# Shaping a nanobody against the flavin reductase RutF

The target is RutF, an actinomycete NADH-FMN oxidoreductase of the flavin reductase (DIM6/NTAB) family. The site considered here spans helices, strands and loops, including stretches rich in serine and alanine.

Target sequence: MTCTAAATAPVVDLPGAFRTVASSAWVVTTRSGDRPVGFTAISVASVSLQPPLLSFNVSRSSSSIDALLSERRAAVHLLADGQEHLARRFAASAAGRFPEDGSWTWDETGLPELPGVVARLAGPVHEVIEAGDSVVLLVRPEVTAVAGGTPLVHHARAYHRLEAL

Starting nanobody (VHH, 122 residues): QVQLVESGGGLVQAGGSLRLSCAASGSISDLGAMGWYRQAPGKQRELVAVIFVDGGTDYADSVEGRSTISSDNAKNTVYLQLSSLKPEDTAVYYCNAQEAILGFFFYENLYWGQGTQVTVSS

Structure prediction before any mutation:
């Protein structure tokens, strides 16, 4: 009798568990040559103060990953409540993310900028960490701007505003 | 797997209207958005309209005010109503579906229909 797996691996429903997580909604931007690139992220996190680092995840199947890895600079935008339209736009197919309608501009360093956000951080990619079907990018911010306001929240496949208890 | 079947294309006079339909089948419970894209000869595929599971919508500037995207959840069908059609609206129109945003990270699992031709004569 040939050796086979004695038991099935445990079933892990990671998507199901993480559907219950409440997260701030961000848009990450970069460029590919002269083309703007961007996508919605709910995985942006503070990593280190010294040096200053933040992180976010990108699927290897993302339309944006090649631009991130070749440009090696990114900006992250913490969306404000009322900006769920931007969150949806950057989560849809890449073809419609950067309309010529004044909803975005190039910043002084040549990265796309979204106006009216709670906060923006931008800088070089510090490190790329391979993580299964994704990568984790660490960014070292060189530019920060904090306008304030309340962030847009994502939970249970919908966008919400915060309400104080 | 998700299958998308478009219908409702055809020849129409300028100024006319069309309603495109896209019926979804298969593993559709995880879809987060469905939409319409178009490709005219010699041009890149471009967004027309998208509707999200939470009811939010987004439209390309070129069709805003002349188009309405809607869904019938009982039939798993998304509709695109186009009015005031112009010859420049001539294209193959593709239905698109995208999996929902997962709490861990975004997936770009895009599904496409085979396309339906819309021809607007002057």
């Amino acid at each position: 009798m040939t050796c086979t797996a004695a038991a099935t691996a445990p079933v892990v429903d990671l998507p199901g568990a993480f559907r219950t997580v409440a997260s701030s909604a961000w848009v990450v931007t970069t460029r590919s040559g002269d083309r703007p690139v961007g996508f919605t992220a709910i995985s942006v996190a503070s990593v280190s103060l010294q040096p200053p680092l933040l992180s976010f995840n990108v699927s290897r199947s993302s339309s944006s990953i090649d631009a991130l890895l070749s440009e090696r600079r990114a900006a992250v935008h913490l969306l404000a409540d009322g900006q769920e339209h931007l969150a949806r736009r950057f989560a849809a197919s890449a073809a419609g993310r950067f309309p010529e309608d004044g909803s975005w501009t190039w910043d002084e360093t040549g990265l796309p900028e979204l106006p009216g956000v709670v906060a923006r951080l931008a800088g070089p990619v510090h490190e790329v960490i391979e993580a299964g079907d994704s990568v984790v990018l660490l960014v070292r911010p060189e530019v920060t701007a904090v306008a304030g306001g309340t962030p847009l929240v994502h939970h249970a496949r919908a966008y919400h505003r915060l309400e104080a208890l | 797997q998700v299958q998308l079947v478009e219908s409702g294309g055809g020849l129409v006079q300028a100024g006319g209207s069309l309603r495109l339909s896209c019926a979804a089948s298969g593993s559709i419970s995880d879809l987060g958005a469905m939409g319409w894209y178009r490709q005219a000869p010699g041009k890149q595929r471009e967004l027309v309209a998208v509707i999200f599971v939470d009811g939010g919508t987004d439209y390309a500037d070129s069709v805003e005010g002349r188009s309405t995207i809607s869904s019938d959840n009982a039939k798993n069908t998304v509709y695109l109503q186009l009015s005031s059609l112009k010859p420049e609206d001539t294209a193959v129109y593709y239905c698109n579906a995208q999996e929902a945003i997962l709490g861990f990270f975004f997936y770009e699992n895009l599904y496409w229909g085979q396309g339906t031709q819309v021809t607007v004569s002057s």

All structures and effects on binding described here come from computation, and none has been measured. Residues are numbered sequentially along each chain, without an antibody numbering scheme. Each candidate is made from the parent, meaning the best design so far.

## 1. G32Y and Q98N

The first candidate combines G32Y in CDR1 with Q98N in CDR3, and predicted binding is improved. The starting nanobody cannot be placed reliably on the target, so there are no earlier contacts to compare. Now Y32 rests against target A91, while N98 hydrogen-bonds to that alanine's backbone and touches target A92. Small alanines plausibly leave room for a ring to approach, but neither change can be credited alone. Both are carried forward.

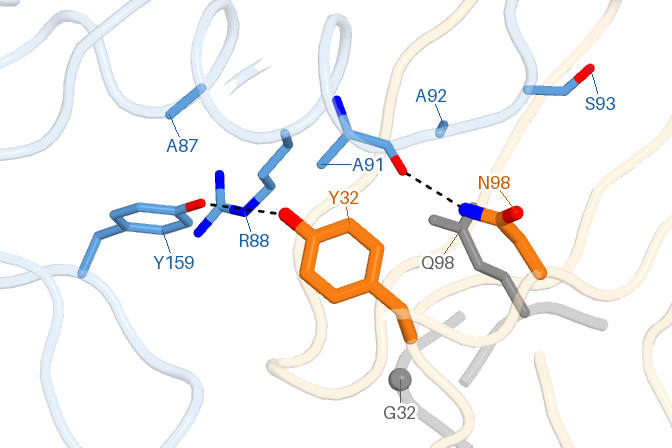
G32Y and Q98N near target R88, A91, A92 and S93, with old side chains in gray, new ones in orange and target residues in blue. Only one of the repeated predictions is pictured each time, with dashes for its possible hydrogen bonds; some don't hold up in repeat predictions, and the text doesn't count them.

## 2. V53Y and F104L

With V53Y in CDR2 and F104L in CDR3, the candidate underperforms in silico. V53 has no consistent partner, and the tyrosine replacing it reaches target R157. Meanwhile, F104 lies against target L14 and F18, whereas leucine only grazes target I42 and N57. Leaving that hydrophobic patch is a plausible cost, although the tyrosine may also contribute. Neither change is kept.

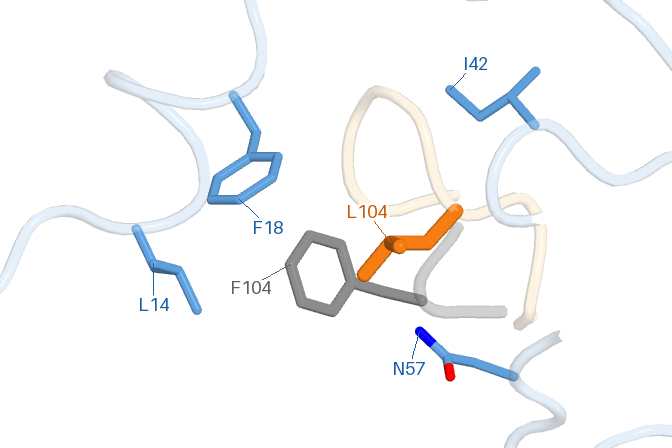
F104L with target L14, F18, I42 and N57.

## 3. D54Q

The CDR2 change D54Q is expected to hurt. D54 forms a salt bridge with target R88, while the neutral glutamine leans on target R157 instead. That contact probably cannot compensate for the lost charge pair, and the parent keeps its aspartate.

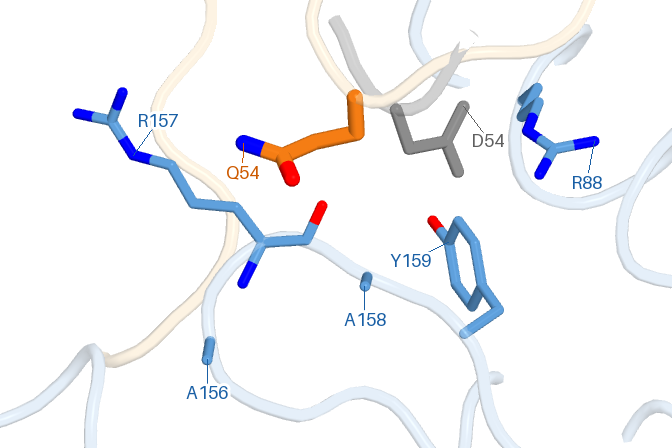
D54Q with target R88, R157 and Y159.

## 4. L110D

L110D, in CDR3, greatly improves predicted binding. The leucine makes no lasting contact, but aspartate sits against target S93 and hydrogen-bonds to it. Elsewhere, binder Y32 reaches target A92, the binder's F104 backbone bonds to target N57, and binder E108 bonds to target S62. Binder N98 loses its hydrogen bond to the target's A91 backbone.

A short polar side chain seems better suited to this loop, though the gain may reflect the wider adjustment as much as the bond to the serine. This candidate becomes the parent.

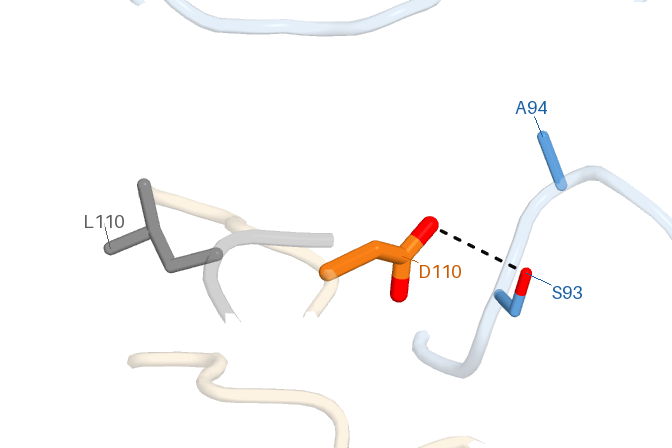
L110D beside target S93 and A94.

## 5. Y32R

A candidate carrying Y32R is predicted to bind more weakly. Tyrosine covers target A91 and A92, while arginine retains only A91. CDR3 contacts also shift: binder F105 gains target I42 and H154 and binder F106 gains target N57, but binder L102 leaves H154 and the binder's F104 backbone loses its bond to N57. A flat ring may fit the alanine surface better than a flexible, charged chain. Y32 stays.

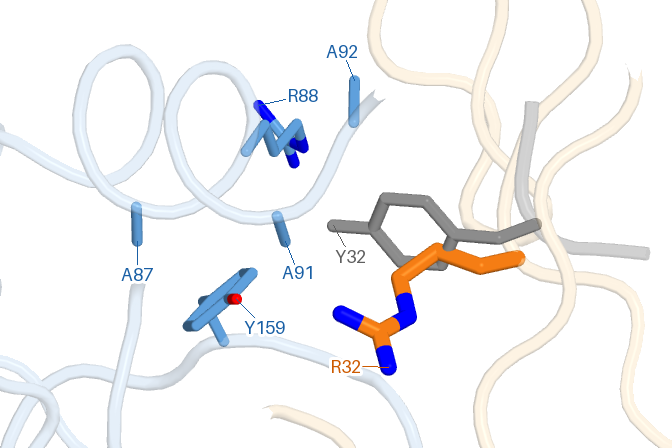
Y32R with target R88, A91 and A92.

## 6. N96A

Predicted binding is essentially unchanged by N96A, at the base of CDR3. The asparagine only brushes target S93, and alanine has no regular contact, suggesting that little is lost at the interface. The parent is retained.

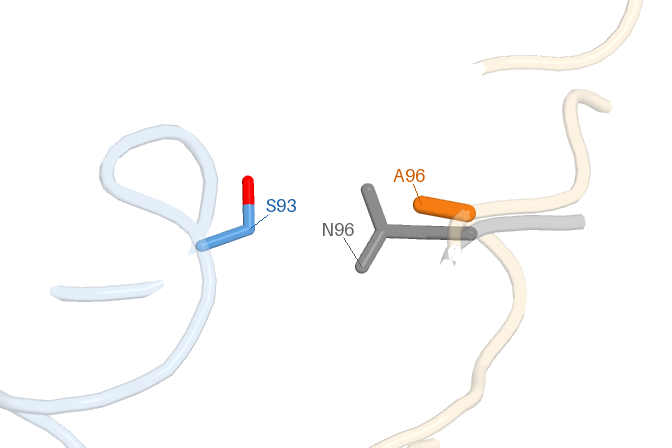
N96A near target S93.

## 7. N96D

N96D performs about as well as the parent in silico. Like asparagine, aspartate makes only glancing contact with target S93. Binder D110 loses its hydrogen bond to that serine without evident penalty, which suggests that this bond alone does not explain the benefit of L110D. The change is not adopted.

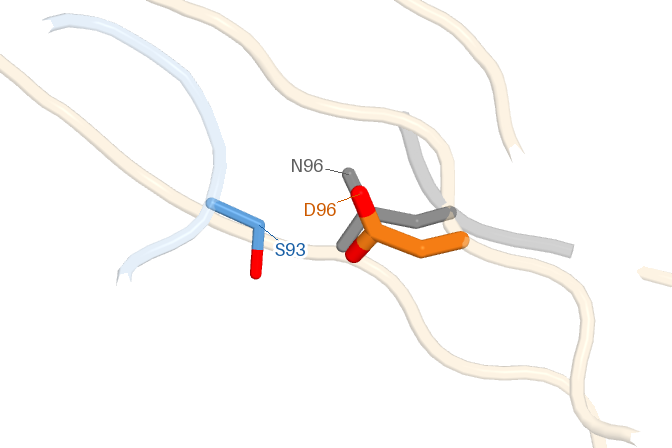
N96D near target S93.

## 8. G103D

G103D, in CDR3, is expected to help. Glycine scarcely reaches target I42, whereas aspartate contacts target P15, R19 and R157 and forms salt bridges with both arginines. Binder F105 and Y107 also settle against target S59 and S61, respectively, although the binder's F104 backbone loses its bond to target N57. Placing an acid near positive charges is a likely source of the gain. D103 joins the parent.

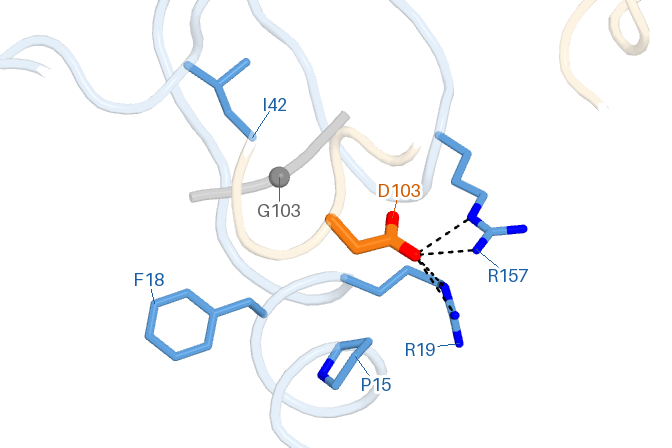
G103D with target P15, R19, I42 and R157.

## 9. E108A

Predicted binding is reduced by E108A in CDR3. The glutamate lies along target S62 and S63, hydrogen-bonds to both the backbone and side chain of S63, and pairs with target R97. Alanine can supply none of this polar chemistry and merely skims target A91. Binder Y32, L102 and Y107 each lose some packing too, so E108 may help seat the surrounding interface. It remains in the parent.

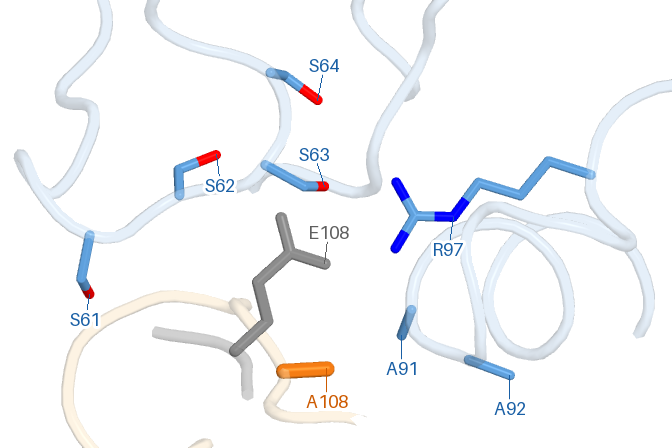
E108A with target S62, S63, A91 and R97.

## 10. Y32P and F106H

Together, Y32P in CDR1 and F106H in CDR3 sharply reduce predicted binding. Proline gives up the tyrosine's contacts with target A91 and A92 and only grazes target R157. F106 lies against target F39 and A91; histidine keeps F39, loses A91 and adds a hydrogen bond to the target's T40 backbone. Binder D103 also loses its packing against target P15 and R19 and its salt bridge to R157.

Both changes withdraw contact from the alanine patch, and proline may distort CDR1, but their effects cannot be separated. The pair is discarded.

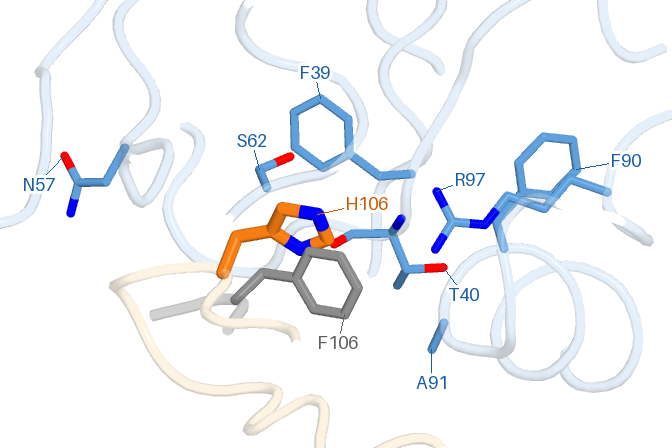
F106H with target F39, T40 and A91.

## 11. N98D and E108S

The CDR3 pair N98D and E108S underperforms the parent in silico. Binder position 98 touches target A92 with either side chain. Serine at 108, however, replaces the glutamate's hydrogen bonds and salt bridge with faint contacts to target S61, A91 and R97, and binder L102 leaves target T40 and H154.

New contacts, including hydrogen bonds from binder Y32 and D103 to the target backbone, do not make up the difference. Losing the glutamate is a reasonable explanation given E108A, though N98D may share the blame. The parent stands.

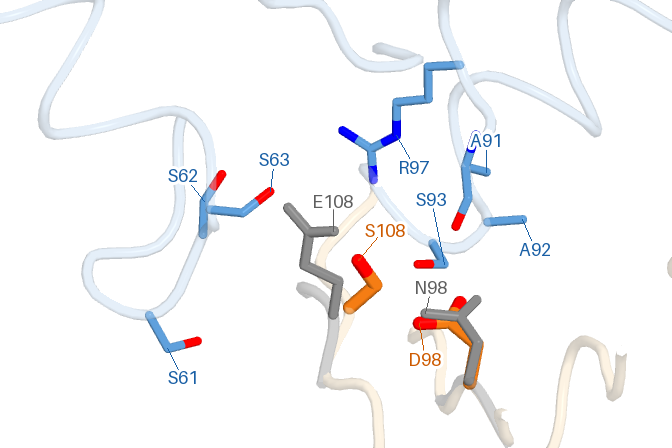
N98D and E108S with target S61, S63, A92 and R97.

## 12. Y107I

Y107I in CDR3 leaves predicted binding about where it was. Tyrosine rests on target S61, while isoleucine finds no stable partner, and binder E108 loses its packing against target S62. These contacts appear to contribute little. Y107 is retained.

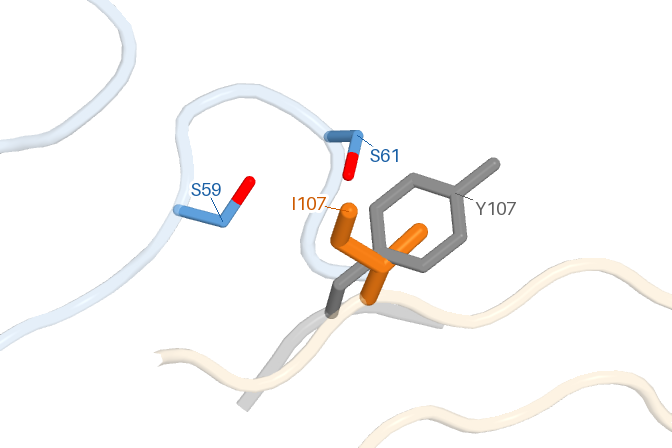
Y107I beside target S59 and S61.

## 13. Y32P and F104L

Combining Y32P with F104L gives a candidate predicted to bind much more weakly. This time L104 preserves the phenylalanine's contacts with target L14 and F18. Proline loses target A91 and A92, although neighbouring binder A33 picks up A92, and binder D103 separates from target P15.

Both candidates containing P32 fare very poorly, which casts suspicion on the proline. It is not tested alone in either, however, and F104L also appears in an earlier unfavourable pair. Neither change goes forward.

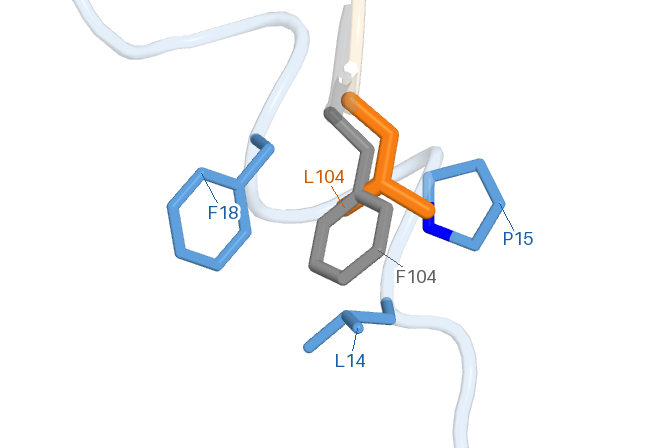
F104L with target L14, P15 and F18.

## 14. E108D

The change E108D is expected to hurt. Aspartate preserves the hydrogen bonds to target S63 and the salt bridge with target R97, but loses the glutamate's packing along target S62 and S63. Binder Y32 also leaves target A92, and binder Y107 leaves target S61. Length seems to matter alongside charge: a chain shorter by one methylene may reach the same partners only by disturbing the fit nearby. The parent keeps E108.

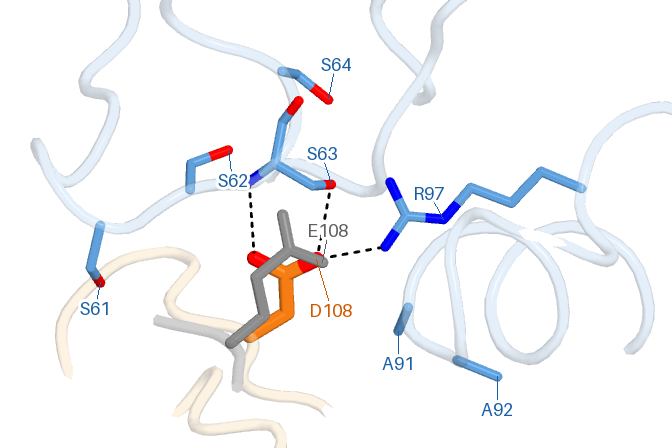
E108D with target S61, S62, S63 and R97.

## 15. N98Q

N98Q restores the starting residue, and predicted binding is effectively unchanged. Glutamine still touches target A92 and adds a hydrogen bond to the target's A91 backbone, while binder Y107 and D110 lose packing against target S61 and S93, respectively. Either amide seems acceptable. This hints that G32Y mattered more in the first candidate, though the background has since changed. N98 stays.

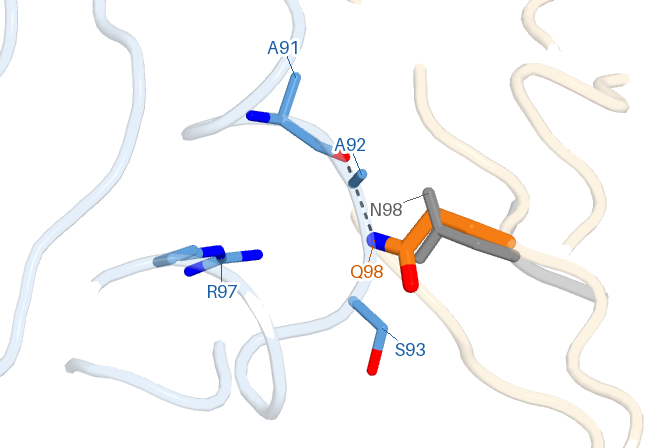
N98Q with target A91, A92 and S93.

## 16. N96S

With N96S, predicted binding is reduced. Serine loses the asparagine's marginal contact with target S93, but so does alanine, which carries no penalty. The contacts do not explain this result, and the change is dropped.

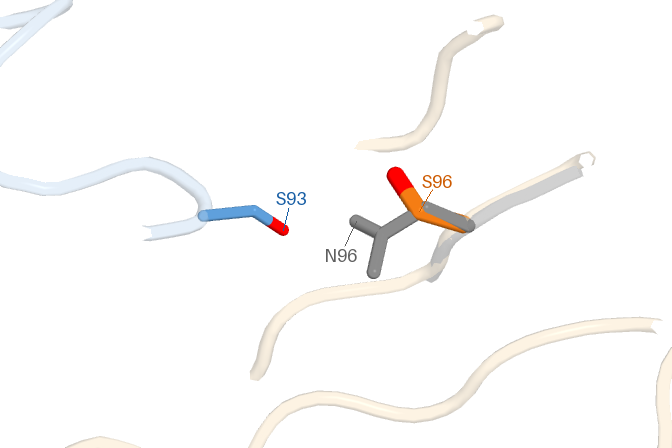
N96S near target S93.

## 17. F105G

The CDR3 change F105G outperforms the parent in silico. Phenylalanine rests against target S59, whereas glycine forms a backbone-to-backbone hydrogen bond with it. The backbone of binder F104 also gains a bond to target S134. Glycine's small size and flexibility may let the loop's main chain approach more closely. The gain comes even though binder D103 loses its contacts with target P15 and R19, including the R19 salt bridge. G105 is kept.

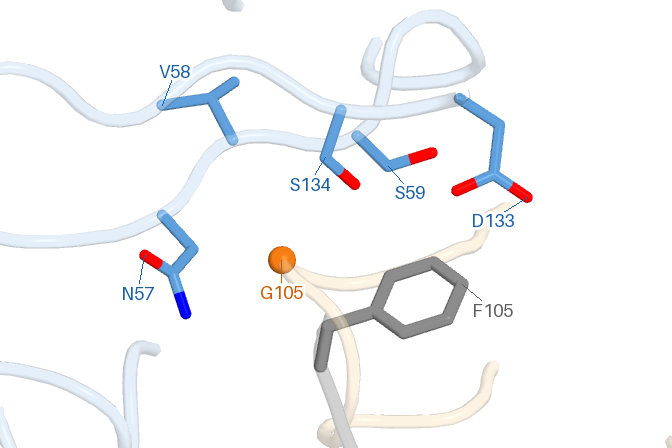
F105G with target N57, S59 and S134.

## The resulting design

The best design is candidate 17, which carries G32Y, Q98N, G103D, F105G and L110D. It is predicted to bind far more tightly than the starting nanobody, and its interface is modelled with confidence.

Final sequence: QVQLVESGGGLVQAGGSLRLSCAASGSISDLYAMGWYRQAPGKQRELVAVIFVDGGTDYADSVEGRSTISSDNAKNTVYLQLSSLKPEDTAVYYCNANEAILDFGFYENDYWGQGTQVTVSS

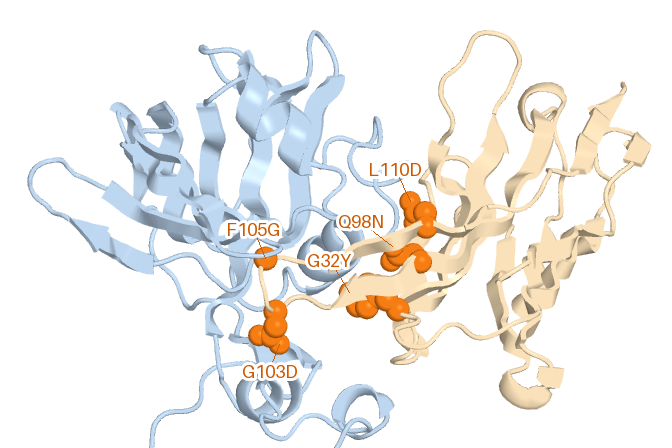
The whole final complex, with the target in pale blue, the binder in pale orange and side chains that differ from the start as orange spheres.

## What this target wants from a binder

The predictions favour well-placed acids on the binder. D54 pairs with target R88, and E108 has both the charge and the reach to engage target S62, S63 and R97. Aspartate at 110, beside target S93, gives the largest gain of any single change. Aspartate at 103 helps when introduced, but its salt bridges are not among the final contacts, so its lasting role is uncertain.

They also favour tyrosine at binder position 32, over target A91 and A92, and glycine at 105, where the backbone meets target S59. Binder F104, on target L14, P15 and F18, and binder F106, on target F39 and A91, seem worth preserving, although they are changed only in pairs.

Several untested binder residues complete the modelled interface. L102 lies against target T40, I42 and H154, F52 meets target R88 and A92, D58 pairs with target R89, and framework Y37 and W112 touch target A95. Binder D61 sits close to target D101, a possible source of repulsion.

Binder position 98 accepts either amide, 107 tolerates isoleucine, and 96 tolerates alanine or aspartate but not serine. The predictions argue against replacing D54 with glutamine, shortening or neutralizing E108, and putting arginine or, probably, proline at position 32.